# A nanobody against a DUF1488 family protein

The target was a DUF1488 family protein from Sphingomonas psychrotolerans: MIPHWRPGMPNRLEIDQASVTDNDLTRQVEFTAELDGDEREFAVKYAVLKELSGDEPDEDALELFERFSDEIADICAEAALQRPSASVVIVDENDLE

The starting nanobody, numbered sequentially along its chain, was: QVQLVESGGGLVQAGGSLRLSCAASGRTFRILAMGWFRQAPGKERDIVAAIYLISGRTYYADSVKGRFTISRDNAKNTVYLQMNSLKPEDTAVYYCNAGRFFVEGRINRSSWGQGTQVTVSS

The predicted pose of the binder on its target:
């Protein structure tokens, strides 16, 4: 339960850049990252890239992912902390609220 | 539901220093980015500095790089702006801003403090 600022805010998410893959069929960017010494799997929906950039991520989803990598990493770290049992942490536009 | 209280403003001679503080309370678990913005009379409110609260990564406007330092104390829900080598053009109301993510000089889904006046005299 994390109602406020606190000691124990999630550590920096370390994205494995070699794992980053655009999945146009499911409209998401997929990757692995390390959080607190554990590897976790993530999918960031195109809707997140649209919200951050203001543009549809047509053929440039990986470029947008890289451009906003700091924001994505922090949102994903928060989502993983809230979903410790998820085998894949799927991050969508609701996680930006 | 997030309250931001700025402090540390005042009158200082050019070349001097001030340290601004912003204490956050309320539903602070939603905050991932914080920053300082300033507004001089007749001008728009512009970004000064921002910090990503999880990673600690920082952003500075070109006009303040090397002179200002943003930092955080997550245990106290507080961010600071250390302002050194102050110039008359730094005169403005400085606002704390806190929200979900920082993009293109703006913190989105954010709350604002009421501001603290900084006046730099020559």

Every structure and binding outcome here came from computation, and none was measured.

1. In the L32H mutant, the predicted interaction with the target was greatly weakened. The binder's L32, in CDR1, had only grazed the target's M9, D74, I75 and E78, and with histidine there the complex could not be placed reliably. Such light contacts hardly explain the loss, though a polar ring may have fitted poorly in the leucine's space.

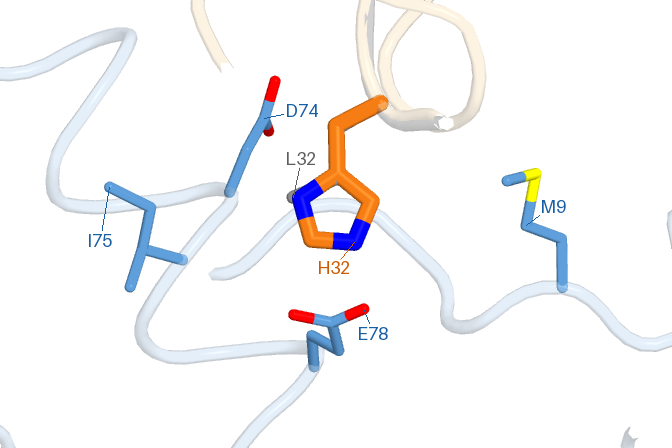
L32H is laid onto the earlier pose near the target's M9, D74, I75 and E78, with the old side chain gray, the new one orange and target residues blue. Here and below, any dashes link polar atoms that lie close in one sampled model; the description keeps to bonds found in a majority of the models.

2. Next came Y52H, in CDR2, and predicted binding was diminished by it. The tyrosine had hydrogen-bonded to the target's E71 and rested against both E71 and D74. The mutant gave no dependable binding geometry. Histidine is shorter and usually uncharged, so it perhaps offered this acidic helix too little.

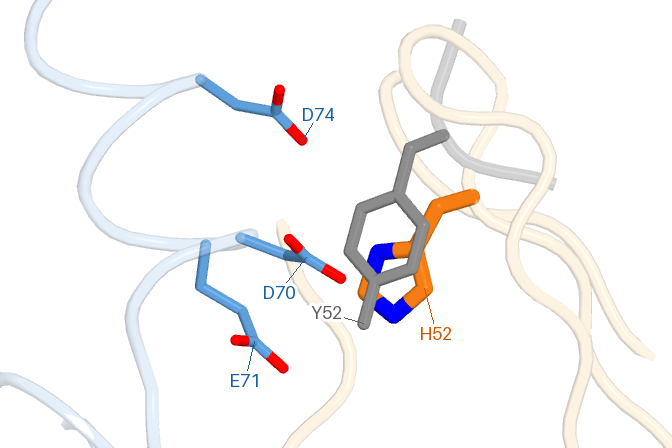
Y52H is shown with the target's D70, E71 and D74.

3. Together, F101L and V103S lowered predicted binding. In CDR3, F101 had lain against the target's L52 and L96, and V103 against its F68 and E71. One edit shrank a hydrophobic side chain and the other made one polar. The mutant's placement was uncertain, and neither edit could be blamed individually.

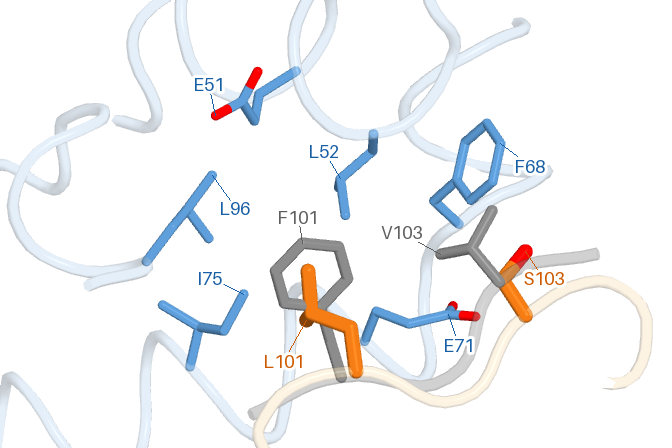
F101L and V103S are shown with the target's E51, L52, F68, E71, I75 and L96.

4. The complex bearing R30Y and M34I was predicted to be far looser than with the parent sequence, still the starting design. In CDR1, R30 had hydrogen-bonded to the backbone of the target's E97, while M34 leaned on its W5. No trustworthy arrangement emerged. Losing a positive charge near the acidic chain end could have hurt, as could exchanging flexible methionine for branched isoleucine.

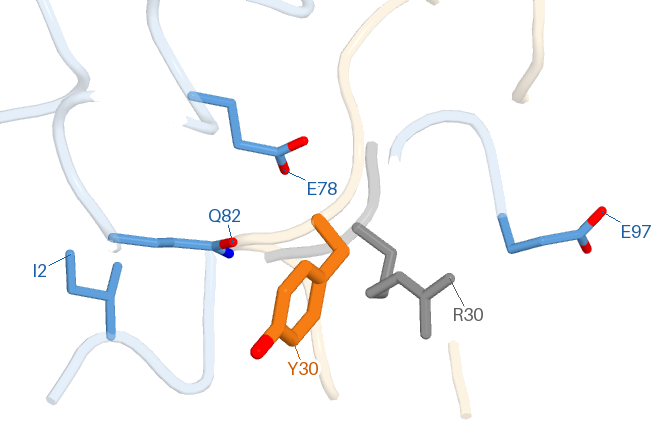
R30Y is laid onto the earlier pose near the target's I2, E78, Q82 and E97.

5. In the mutant with F29Y, Y52H and R100K, the modelled interaction was much weaker. The binder's F29 had only brushed the target's R6 and E78, but R100, in CDR3, had formed a salt bridge with E78 and hydrogen bonds to the backbone of D95 and E97. The new binding mode was unresolved. Lysine keeps the charge but cannot donate as many hydrogen bonds, a plausible cost on top of Y52H, which had already done harm alone.

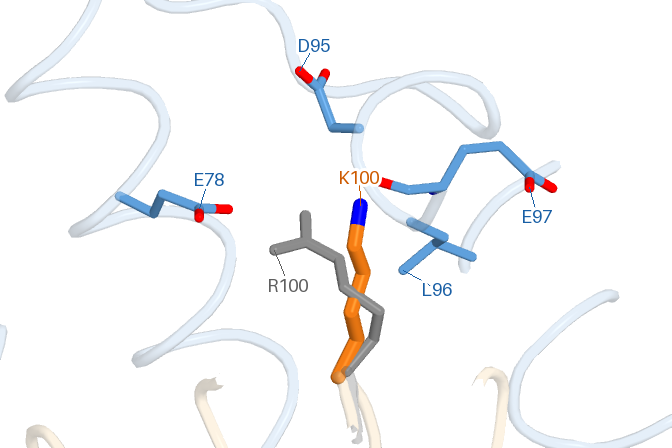
R100K is laid onto the earlier pose near the target's E78, D95, L96 and E97.

6. The next mutant combined F29S, Y52R and F102Y, and predicted binding was greatly enhanced. Where tyrosine had made a hydrogen bond, R52 formed salt bridges with the target's E71 and D74, while lying against D70 and E71. The backbone of S29 bonded to the target's R6, and binder position 102 still only skimmed E71. Elsewhere, the binder's R30 gained a salt bridge to the target's E78, and its E104 one to R67. A long cation among acids was an appealing explanation, although no edit was isolated. All three entered the parent sequence.

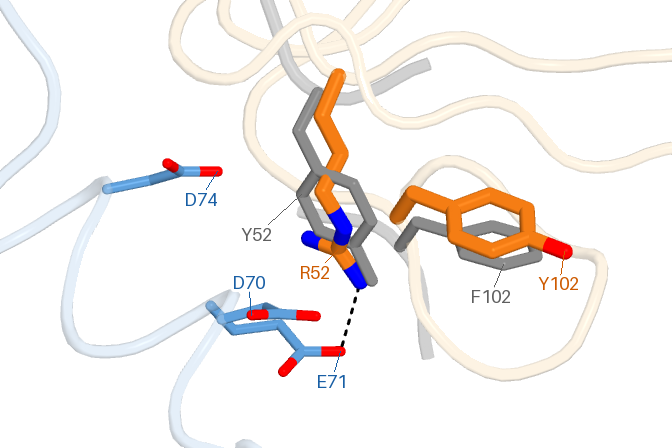
Y52R and F102Y are shown with the target's D70, E71 and D74.

7. Here Y102M lowered predicted binding. Tyrosine and methionine alike made only glancing contact with the target's E71, so the contacts did not explain the result. The ring may have helped to hold CDR3 in shape.

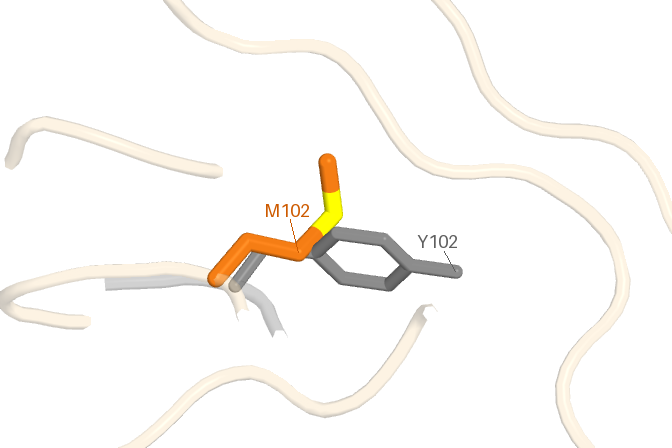
Y102M is shown with no target residue close enough to be drawn.

8. The complex bearing I31M and S55A was likely tighter than with the parent sequence. In CDR2, serine had hardly reached the target's R12, whereas alanine settled against it. In CDR1, the backbone of I31 had bonded to the target's R6, but M31 merely grazed M9, and the binder's T28 and S29 also lost their backbone bonds to R6. Closer packing at R12 may have helped, though this mixed picture did not clearly account for the gain. Both edits were carried forward.

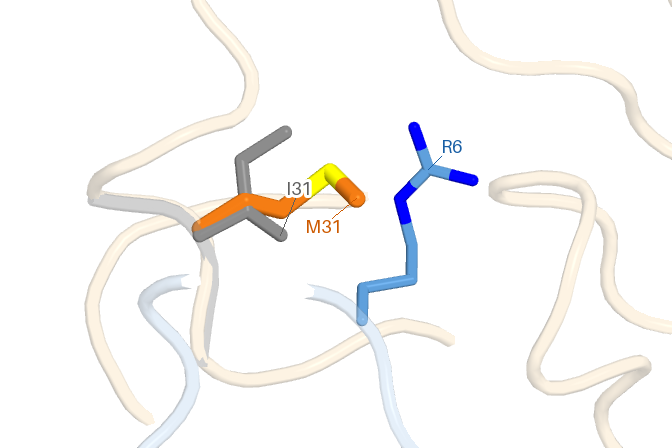
I31M is shown with the target's R6.

9. In the L53S mutant, the predicted interaction was sharply weakened. Either side chain at this CDR2 position touched the target's M9 only lightly. The visible losses were nearby: the binder's R52 no longer rested against the target's D70 and E71, and its Y59 lost a hydrogen bond to D70. This suggested that leucine's bulk supported the loop so that its neighbors could engage.

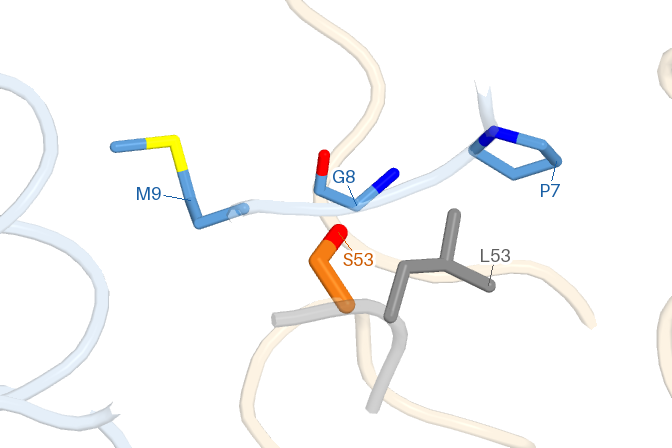
L53S is shown with the target's P7, G8 and M9.

10. With L53V, predicted binding was diminished as well, though less severely. Valine actually sat more firmly against the target's M9, yet the bond from the binder's Y59 to the target's D70 again disappeared. A shorter hydrophobic side chain seemed to replace only part of what leucine did for the loop.

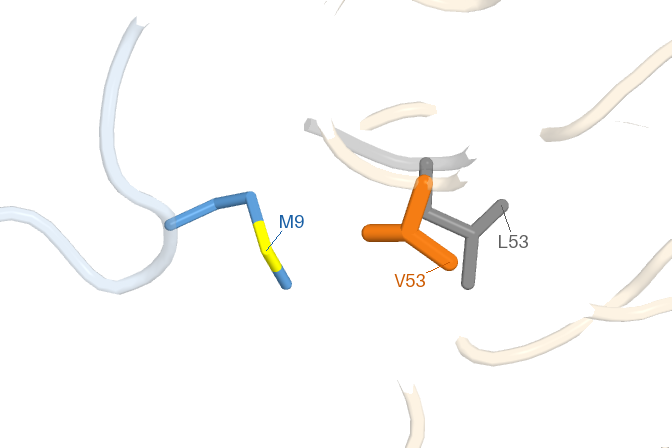
L53V is shown with the target's M9.

11. Together, A55S, Y102F and E104G lowered predicted binding. The binder's E104, in CDR3, had paired with the target's R67 and lain against F68, and glycine kept neither contact. Binder positions 55 and 102 met the target much as before. The binder's T28 regained its bond to the target's R6, but I54 drew away from N11 and Y59 from D70. The missing glutamate was a plausible cause, though it was not tested alone.

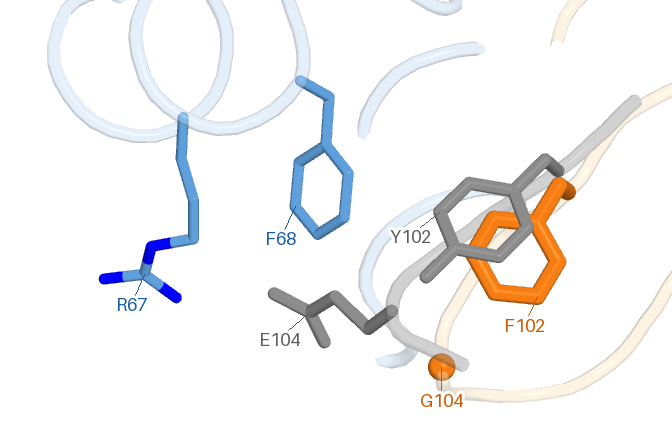
E104G and Y102F are shown with the target's R67 and F68.

12. The complex bearing F101L alone was likely tighter than with the parent sequence. Phenylalanine had contacted the target's L52 and L96, while leucine nestled against I75 instead, perhaps fitting this hydrophobic patch more comfortably. That cast suspicion on V103S in the third mutant, although the surrounding sequence had since changed. F101L joined the parent sequence.

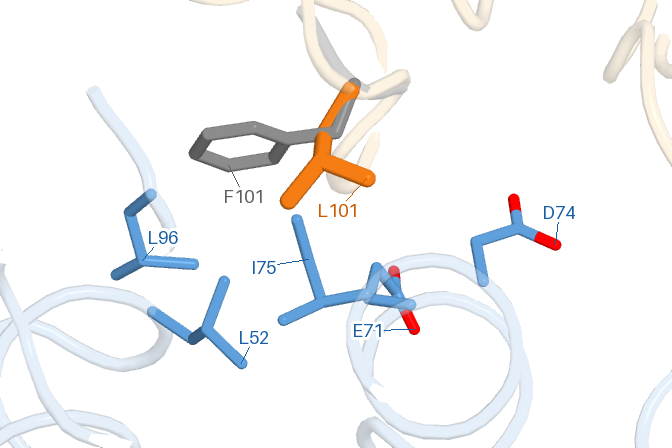
F101L is shown with the target's L52, E71, D74, I75 and L96.

13. In the mutant with L53K and L101E, the modelled interaction was greatly weakened. In the parent sequence, L53 lay against the target's W5 and M9, and L101 against its I75. With both charged, no convincing complex was found. Burying a charge is costly, and glutamate may also have been repelled by the target's nearby acids.

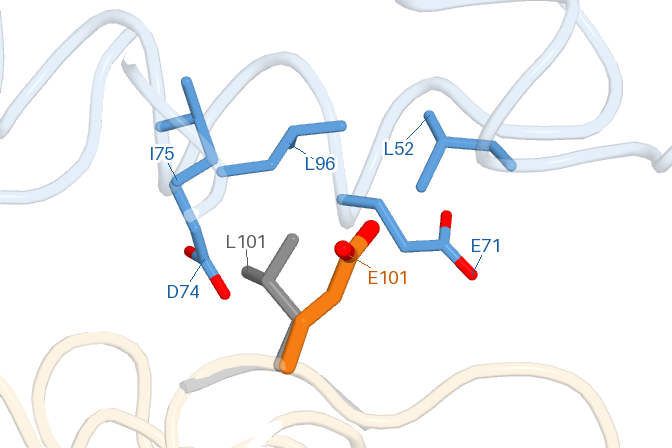
L101E is laid onto the earlier pose near the target's L52, E71, D74, I75 and L96.

14. Next came A55Y with R109S, and predicted binding was strongly diminished. Tyrosine met the target's R12, as alanine had. In CDR3, however, R109 had made salt bridges to the target's E51 and E97, whereas serine only brushed L96 and E97. The binder's L101 gained contact with the target's E71. The lost charge pairs seemed the likelier cause, but tyrosine's bulk could not be excluded.

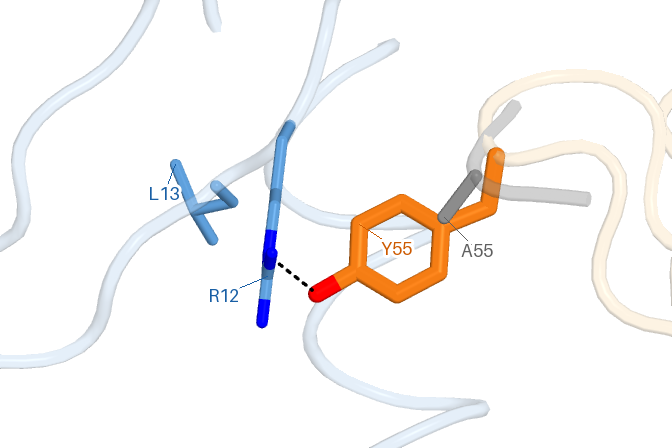
A55Y is shown with the target's R12 and L13.

15. Together, I54N and Y102L lowered predicted binding by a wide margin. In CDR2, I54 had spanned the target's M9, P10, N11 and D74; asparagine stayed against P10 and hydrogen-bonded to D74. L102 still only skimmed the target's E71, while the binder's L101 gained contact with E71 and Y59 lost its bond to D70. A polar bond may have been a poor trade for broad packing, but replacing Y102 had also hurt before.

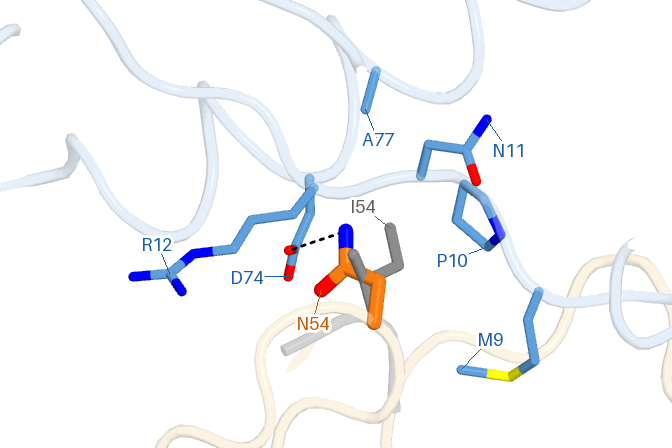
I54N is shown with the target's M9, P10, N11, R12, D74 and A77.

16. The complex bearing R30K and L53S was predicted to be far looser than with the parent sequence. Lysine only grazed the target's E78 and E97, losing arginine's salt bridge and its bond to the target backbone. Serine left the target's W5 and scarcely reached M9. The binder's R52 lost packing against the target's E71 and Y59 its bond to D70, although L101 and R109 gained contacts. Since L53S alone had been very damaging, the cost of R30K remained uncertain.

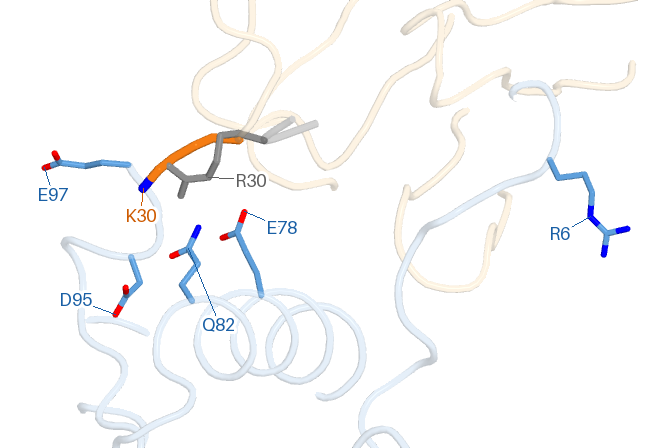
R30K is shown with the target's R6, E78, Q82, D95 and E97.

17. In the mutant with L32K and I54Y, the predicted interaction was greatly weakened. Both original side chains had rested against the target's D74, with I54 also covering M9, P10 and N11. The mutant could not be positioned with confidence. Lysine might have looked suited to an aspartate, but together with L32H the result hinted that this space preferred leucine. Tyrosine may also have crowded the target's loop.

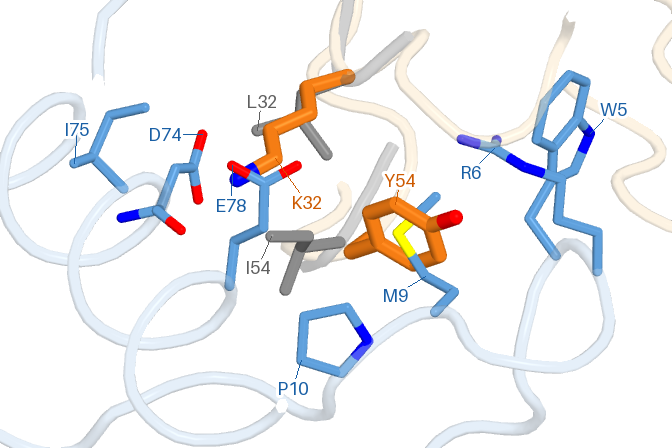
I54Y and L32K are laid onto the earlier pose near the target's W5, R6, M9, P10, D74, I75 and E78.

The best design overall was the twelfth mutant, carrying F29S, I31M, Y52R, S55A, F101L and F102Y. It was predicted to bind far better than the start, through a confidently modelled interface. Its sequence was: QVQLVESGGGLVQAGGSLRLSCAASGRTSRMLAMGWFRQAPGKERDIVAAIRLIAGRTYYADSVKGRFTISRDNAKNTVYLQMNSLKPEDTAVYYCNAGRLYVEGRINRSSWGQGTQVTVSS

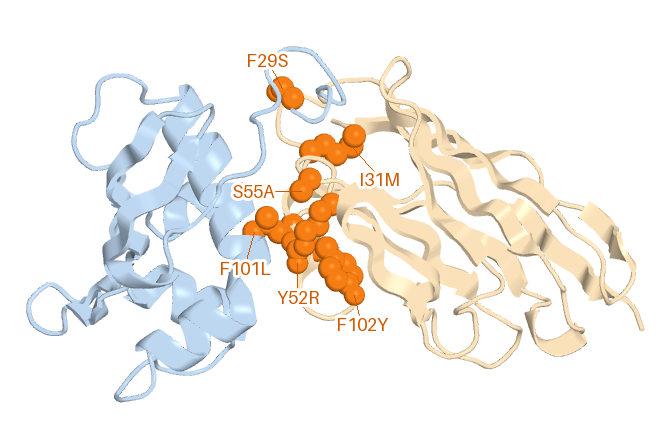
The whole final complex is shown with the target pale blue, the binder pale orange and the side chains that differ from the start as orange spheres.

Taken together, the predictions favored arginines facing this target's acids. The binder's R52 and R57, helped by Y59, engaged the target's D70, E71 and D74. Its R30 and R100 held E78 and the backbone at the chain end, and R109 bridged E51 and E97. The opposite charge suited binder position 104, where glutamate met the target's R67.

The predictions also favored well-fitted hydrophobic side chains: the binder's M31, M34 and L53 around the target's W5, L32 against D74, I54 along M9 to N11, A55 against R12, L101 against I75 and V103 against F68. In the final model, the CDR1 backbone again bonded to the target's R6, and tyrosine was preferred at binder position 102 despite little contact.

The clearest things to avoid were histidine at binder positions 32 and 52, a smaller residue at 53, and methionine at 102. On evidence from combined edits only, the predictions also argued against making other hydrophobic contacts polar or charged, and against replacing the interface arginines, even with lysine.